# Changes to a nanobody interface with a bacterial transcriptional regulator

The starting design was a nanobody (VHH) modelled against a helix and neighbouring residues of a predicted bacterial transcriptional regulator. All structures and effects described here were computed, and none rests on a binding measurement.

Target: MAASYKKLFKLLIDREMKSKELAAKAGISPATLAKMKKDGATVSSDVLVKICTALGCTMDDIVEIVPSENGSRI

Starting design: QLQLVESGGGLVQAGGSLRLSCTASGRTGIMGWFRQGPGKEREFVASIFRHTGRTYYADSVKGRFTISRDNAKNTLYLQMNSLKSEDTAVYYCAKISPEVPLYSEFSVEYVDVWGKGTRVTVSS

The predicted pose of the binder on its target:
Amino acid sequence: MAASYKKLFKLLIDREMKSKELAAKAGISPATLAKMKKDGATVSSDVLVKICTALGCTMDDIVEIVPSENGSRI
Amino acid sequence: QLQLVESGGGLVQAGGSLRLSCTASGRTGIMGWFRQGPGKEREFVASIFRHTGRTYYADSVKGRFTISRDNAKNTLYLQMNSLKSEDTAVYYCAKISPEVPLYSEFSVEYVDVWGKGTRVTVSS
């Protein structure tokens, strides 16, 4: 099982917000957001709290658990 | 100048069902239904996001109403089941601001565009 943040990036489209804008508002690096686009990314709970605070949402709005995928082969 | 046009309102017996439709003149991100009952303020009913598909419902309608959308037709739906006299209101389709807070029921102050409204009357 792996964490998927695909919901987050769909939410950004609905919020009309670019990843760069979210990074600035949440106080996180753009590189952190970039790696979250692939399932199985490792991020701290602190990063997730910052994102949810910036977007006015909950963890359920940005993350889901999905079957493991082949992203770990690197 | 986005336009929203509701339809499907009418008179129905308590315990009955209605399906409301709202056609938008263009693409929308966050859409919802609000209602205004006799002598009351306009209140949130339900919302749906275009891309996540996430839905939110007022506590008074949970389990009875279902919001859905057809993005190809730019159409929003509200399926209302197990109707009660308290559901009597003018129902408004709304385009909701992308900046809306998600912690609570959606406030009317975050509505960017209102439809004209469609009247629903639930008789006992």

Numbering is sequential along each chain and follows no antibody scheme. In the binder's CDR2 loop, F49, H51 and T52 together covered target helix residues K10, L11, I13 and D14, and the backbones of H51 and T52 hydrogen-bonded to D14. Binder R54 formed a salt bridge with target D61, and binder Y56 hydrogen-bonded to it. In CDR3, the backbones of P98 and V100 hydrogen-bonded to target R15, while L102 and Y103 lay against the target loop containing G56 and C57. Each variant was built from, and compared with, the best design so far, called the incumbent.

## The loops around target D14

R50E+E99D+F106Y was predicted to strengthen binding and became the incumbent. Binder R50 had only grazed target D14, whereas E50 hydrogen-bonded to it through its backbone. Binder D99 remained marginal to target R15, and position 106 made no lasting contact before or after. Binder R54 and Y103 gained contacts with target D61, while binder Y56 and L102 lost hydrogen bonds. The loops may have settled differently, but no single change could be credited.

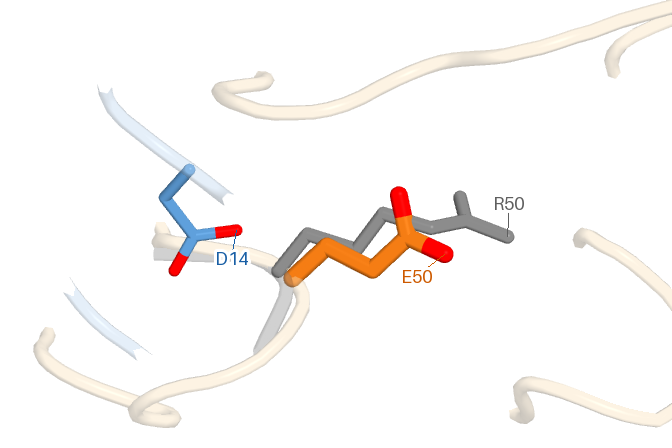
R50E beside target D14, with the old side chain gray, the new one orange and the target blue. The close-ups each come from a single predicted structure, whose polar contacts are dashed; the text follows the consensus of the predictions, so the two can differ.

T28I+E50R+E99D gave a large predicted loss. The nanobody could no longer be placed reliably on the target. T28 in CDR1 had made no stable contact, and the other changes restored starting residues, so the earlier contacts did not explain the size of the loss.

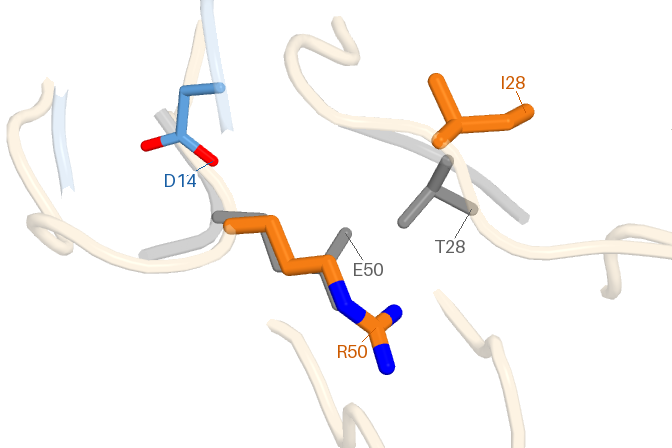
E50R and T28I, shown with target D14.

T52Y+L102D was a poorer predicted binder. Y52 kept the backbone bond to target D14, gave up target K10, and reached target K7 and D61, hydrogen-bonding to the latter. Binder L102 had rested against target L11 and D61, but D102 disengaged, and binder E50 came close to the like-charged target D14. An aspartate plausibly suited neither the hydrophobic nor the acidic neighbour of position 102, which could have masked a benefit at 52.

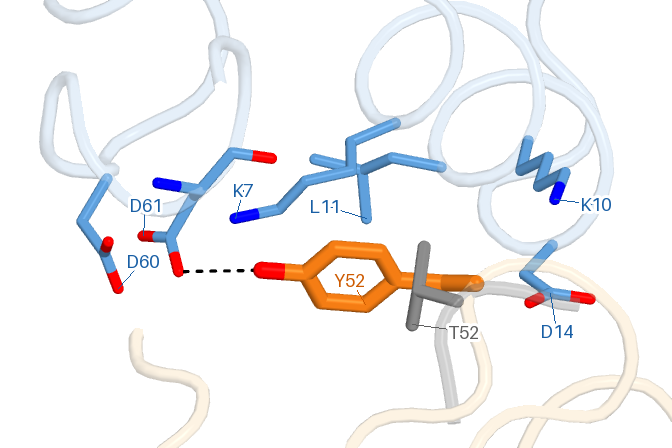
T52Y among target K7, K10, L11, D14, D60 and D61.

H51W+V100E was predicted to be severely damaging. Binder H51 had nestled among target K10, I13 and D14, bonding to D14 through both side chain and backbone, and the V100 backbone had bonded to target R15. The variant yielded no dependable binding geometry. Tryptophan may have been too bulky, although its effect was not separable from that of the added charge.

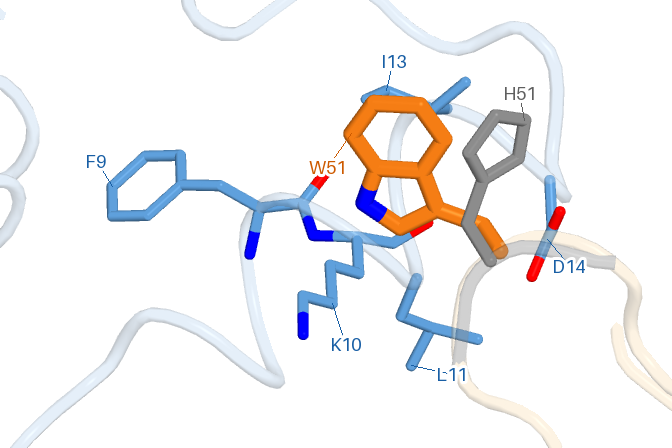
H51W overlaid on the incumbent's pose, near target K10, I13 and D14.

## The surface around target L11

F49Y+T52H was predicted to strengthen binding greatly and was carried forward. Y49 touched target L11 and D14, as phenylalanine had. H52 retained the backbone bond to D14 and the contact with L11, exchanged target K10 for K7 and D61, and hydrogen-bonded to the D61 backbone. Binder R54 lost some contact with D61. The histidine ring's reach across separate target segments offered the likelier explanation, though the changes came together.

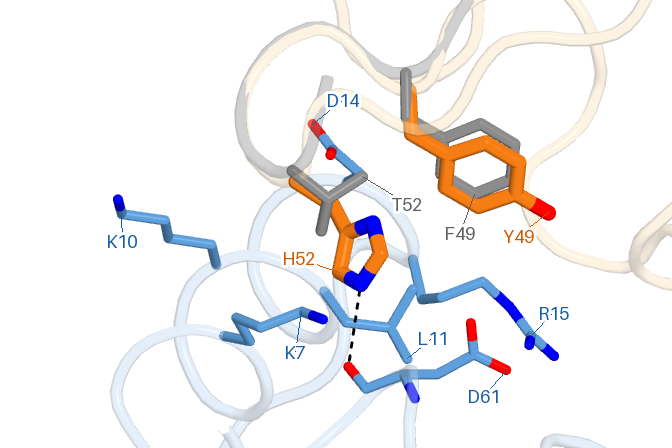
T52H and F49Y with target K7, K10, L11, D14, R15 and D61.

Y49F+V100A was a better predicted binder and became the incumbent, with H52 retained. Without the hydroxyl, F49 contacted target R15 as well as L11 and D14. Binder V100 had by then only brushed R15, whereas A100 hydrogen-bonded to it through its backbone. Either smaller side chain may have allowed a closer fit around this arginine.

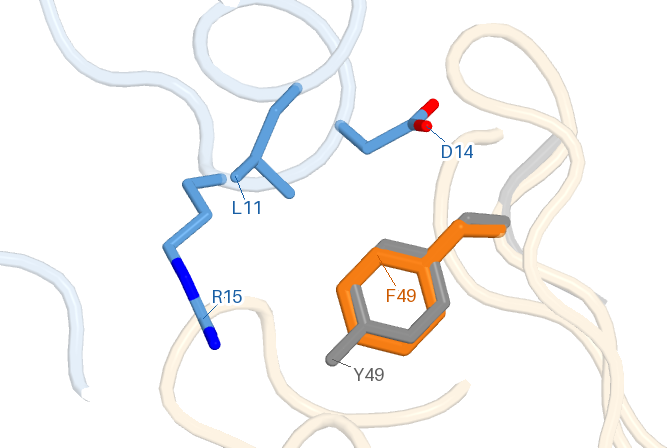
Y49F next to target L11, D14 and R15.

H51Y+H52Y was predicted to weaken binding. Y52 reproduced the contacts of H52. Y51 still covered target K10, I13 and D14 but lacked histidine's side-chain hydrogen bond to D14. Binder L102 also withdrew from target L11 and C57. These losses probably outweighed a regained backbone bond from binder E50 to D14.

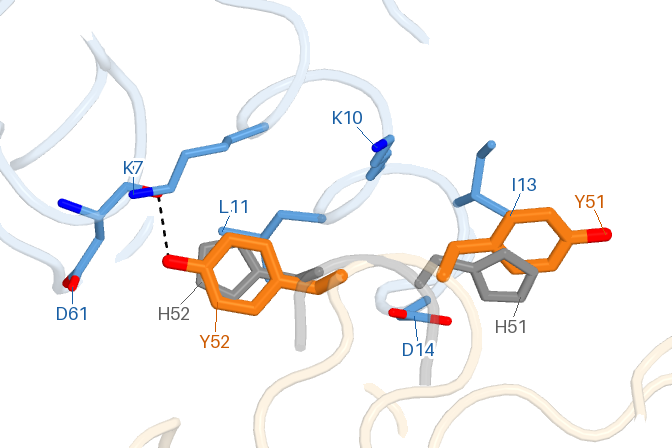
H52Y and H51Y facing target K7, K10, L11, I13, D14 and D61.

## The charged patches at target R15 and D61

I30R+Y103R was a much poorer predicted binder. In CDR1, I30 had leaned on target D14, whereas R30 placed a positive charge near target R15. R103 replaced tyrosine's ring contact and hydrogen bond at target D61 with a salt bridge, and binder R54 paired with target D60. However, binder A100 lost its bond to R15, and binder H52 loosened against D61. The new salt bridges apparently could not offset the repulsion and lost fit.

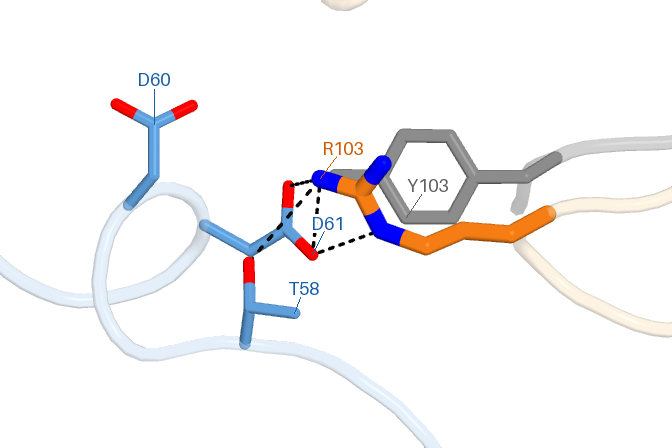
Y103R near target T58, D60 and D61.

H51F+P98R+A100G was predicted to weaken binding sharply. F51 kept histidine's neighbours, but its nonpolar ring could not hydrogen-bond to target D14. R98 added a bond to the backbone of target E16 while losing proline's close fit against target R15, and G100 scarcely reached R15. Replacing proline and introducing glycine may also have made CDR3 more flexible.

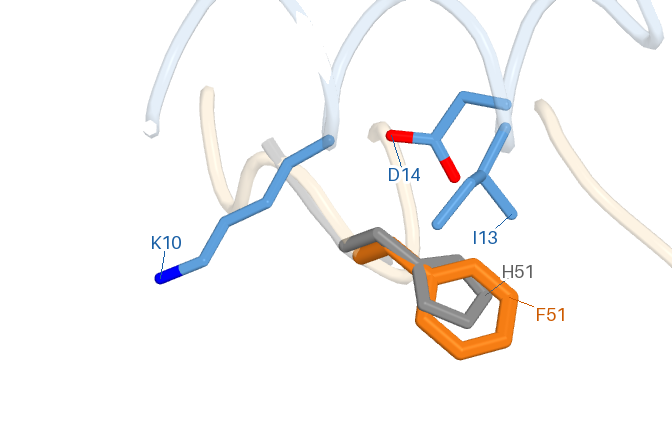
H51F against target K10, I13 and D14.

H52T+P98R produced a large predicted loss. The shorter T52 fell back to target K10 and L11, surrendering target K7 and D61. R98 formed a salt bridge with target E21 but again lacked proline's fit against R15. Binder I30 left target D14, and binder Y103 lost its hydrogen bond to D61. An added charge pair seemed a poor substitute for these contacts.

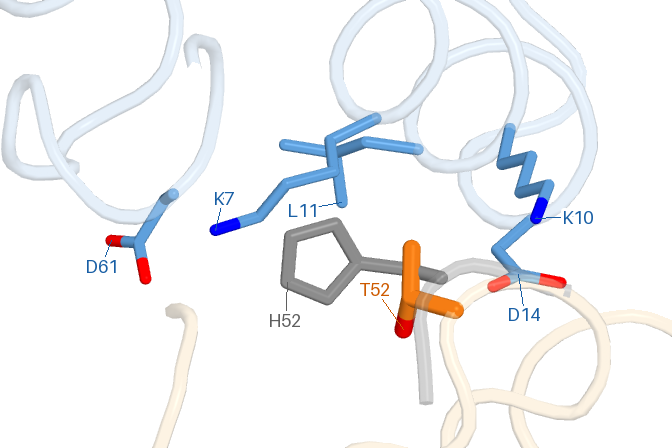
H52T with target K7, K10, L11, D14 and D61.

## CDR1 and the neighbouring loops

R27Y+F49Y was predicted to be damaging. Binder R27 had been only loosely in touch with target I13, while Y27 hydrogen-bonded to the I13 backbone and lay against target E16. Y49, however, lost phenylalanine's contact with target R15. This agreed with a preference for phenylalanine at 49, without excluding a cost at 27.

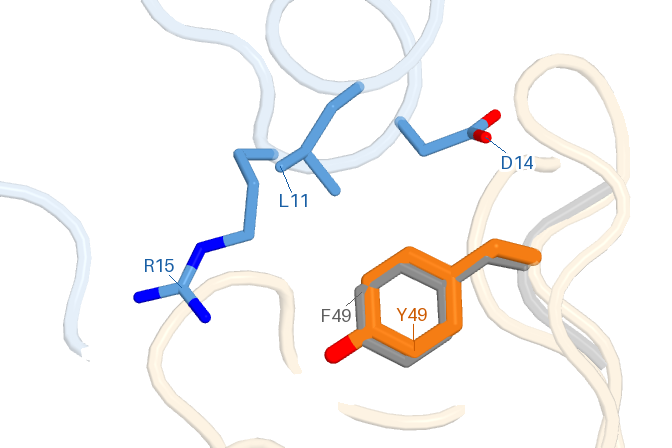
F49Y beside target L11, D14 and R15.

G29N+P101W+Y103K was a far poorer predicted binder. No trustworthy arrangement of the complex emerged. Binder G29 and P101 had sat at the fringes of target D14 and R15, respectively, and Y103 had engaged target D61. Crowding by the larger residues and removal of the tyrosine ring were both possible causes.

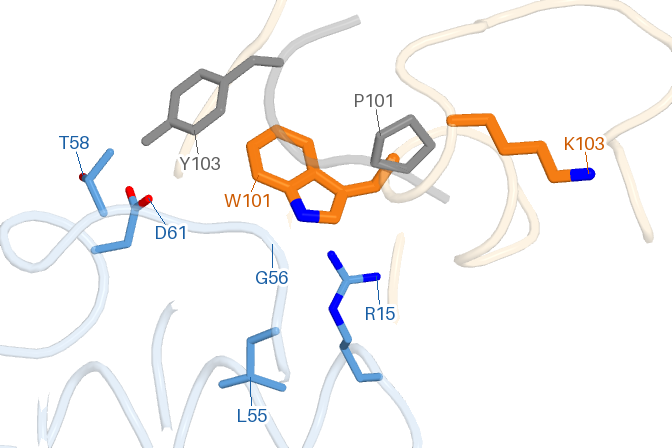
P101W and Y103K superimposed on the incumbent's pose, with target R15, L55, G56, T58 and D61.

G29A+H52T was predicted to weaken binding greatly. The new methyl group of A29 met target D14, while T52 again relinquished target K7 and D61, including the hydrogen bond to the D61 backbone. With contacts elsewhere unchanged, removal of histidine was the likelier cause, although alanine could have strained CDR1.

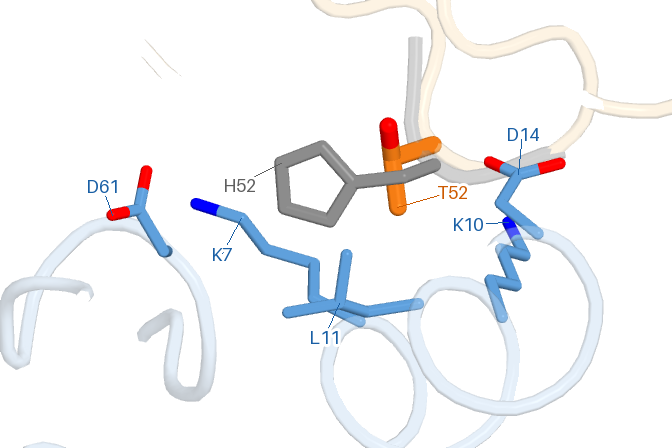
H52T alongside target K7, K10, L11, D14 and D61.

## The helix face and the adjacent target loop

F49L+H52T was predicted to be highly damaging. F49 had spanned target L11, D14 and R15, but L49 reached only D14, and T52 lacked the contacts with target K7 and D61. Binder L102 picked up R15, apparently too little to compensate for the smaller CDR2 side chains.

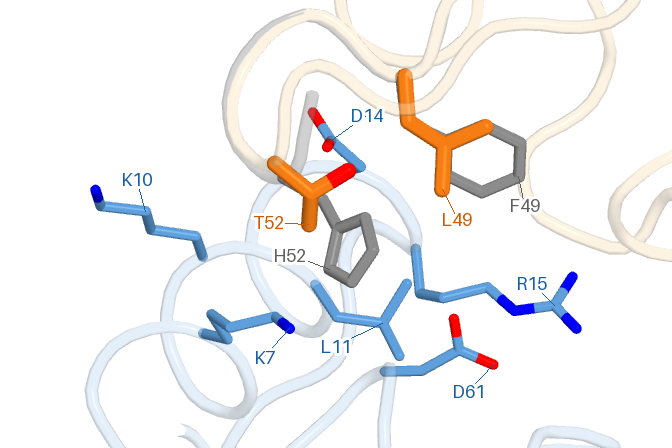
H52T and F49L among target K7, K10, L11, D14, R15 and D61.

F49N+H51Y brought a large predicted loss. The nanobody's position became uncertain, so new contacts could not be assigned. The changes removed both the phenyl ring over target L11 and the histidine bonded to target D14. Because Y51 had earlier been compatible with a defined complex, suspicion fell on the small, polar N49 or on the combination.

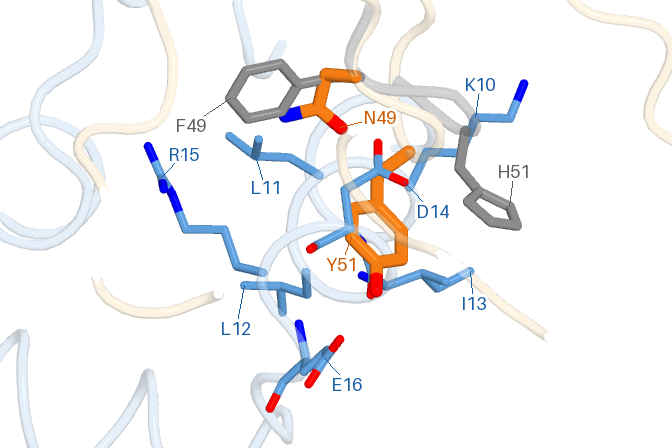
H51Y and F49N placed on the incumbent's pose, along target K10 to E16.

I30G+L102V was a much poorer predicted binder. With no side chain, G30 gave up most of isoleucine's contact with target D14. V102 still met target L11 and C57, but its binder neighbour Y103 detached from target D61. The shorter, β-branched valine may have shifted CDR3, and glycine may have loosened CDR1.

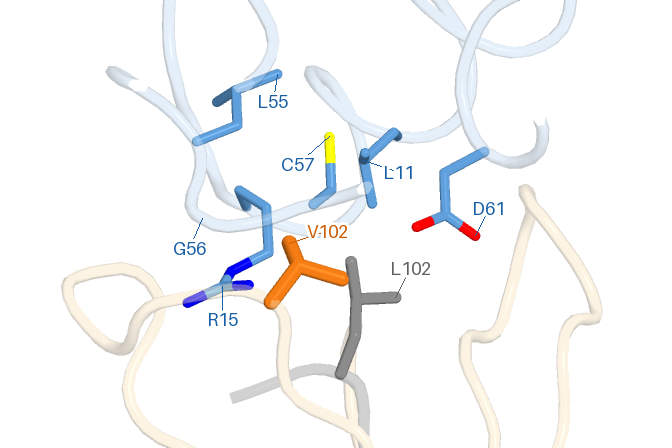
L102V near target L11, R15, L55, G56, C57 and D61.

F49Y+Y103W resulted in a predicted loss. W103 preserved the contact and hydrogen bond with target D61 and also reached target L11. Y49 again lacked the contact with target R15, and binder H52 no longer fitted closely against D61. The larger indole may have crowded H52, but the change at 49 could equally have been responsible.

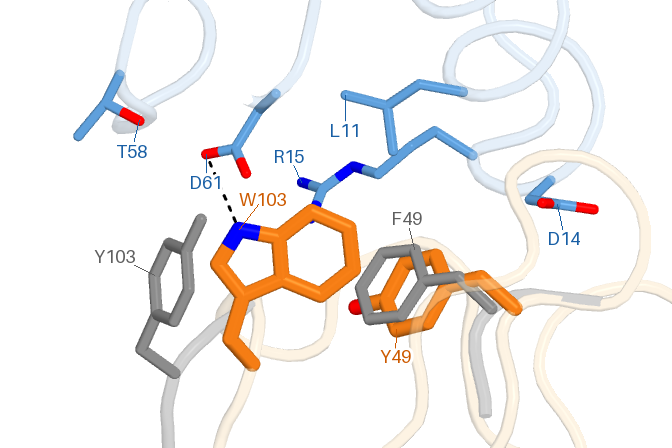
F49Y and Y103W with target L11, D14, R15, T58 and D61.

F49Q+H52I was predicted to weaken binding severely. Q49 retained only target D14, abandoning L11 and R15. I52 touched target K7, K10 and L11 but missed D61, and its side chain could offer no hydrogen bond. Binder R54 also approached the like-charged K7, and binder L102 left target C57. Neither replacement appeared to reproduce the fit of the ring it displaced.

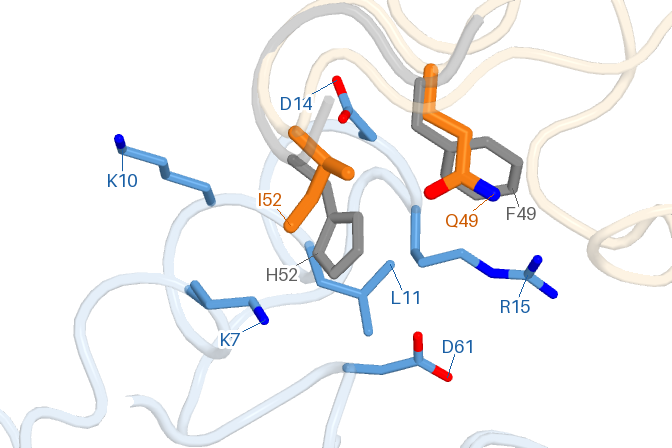
H52I and F49Q facing target K7, K10, L11, D14, R15 and D61.

## The interface as a whole

The best design was the incumbent established by Y49F+V100A. It differed from the start by R50E+T52H+E99D+V100A+F106Y and was a far better predicted binder. Its confidently modelled interface also included a salt bridge between binder K95 and target E16.

Final design: QLQLVESGGGLVQAGGSLRLSCTASGRTGIMGWFRQGPGKEREFVASIFEHHGRTYYADSVKGRFTISRDNAKNTLYLQMNSLKSEDTAVYYCAKISPDAPLYSEYSVEYVDVWGKGTRVTVSS

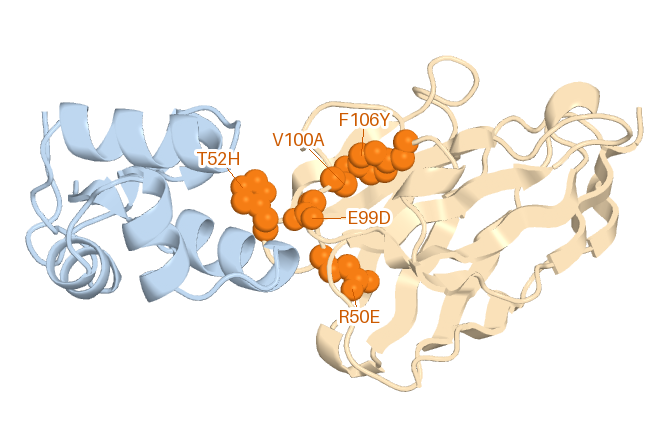
The final complex, with the target pale blue, the binder pale orange and side chains that differ from the start as orange spheres.

The predictions favored a binder that surrounded target L11, D14 and R15 while reaching D61. Because every variant combined changes, the preferences at individual positions remained inferences. In CDR2, they pointed to a nonpolar aromatic ring at 49, a histidine at 51 hydrogen-bonded to target D14, and a histidine at 52 linking that helix to target D61. Elsewhere on the binder, they favored hydrophobic I30 and L102, rigid P98 and small A100 beside target R15, and a hydrogen-bonding tyrosine at 103, with acidic E50 and D99 retained.

The predictions argued against nonaromatic residues at 49, larger rings at 51, β-branched residues at 52, and charged residues at 30, 98, 102 or 103. They favored preserving close fit and existing hydrogen bonds over adding salt bridges at their expense.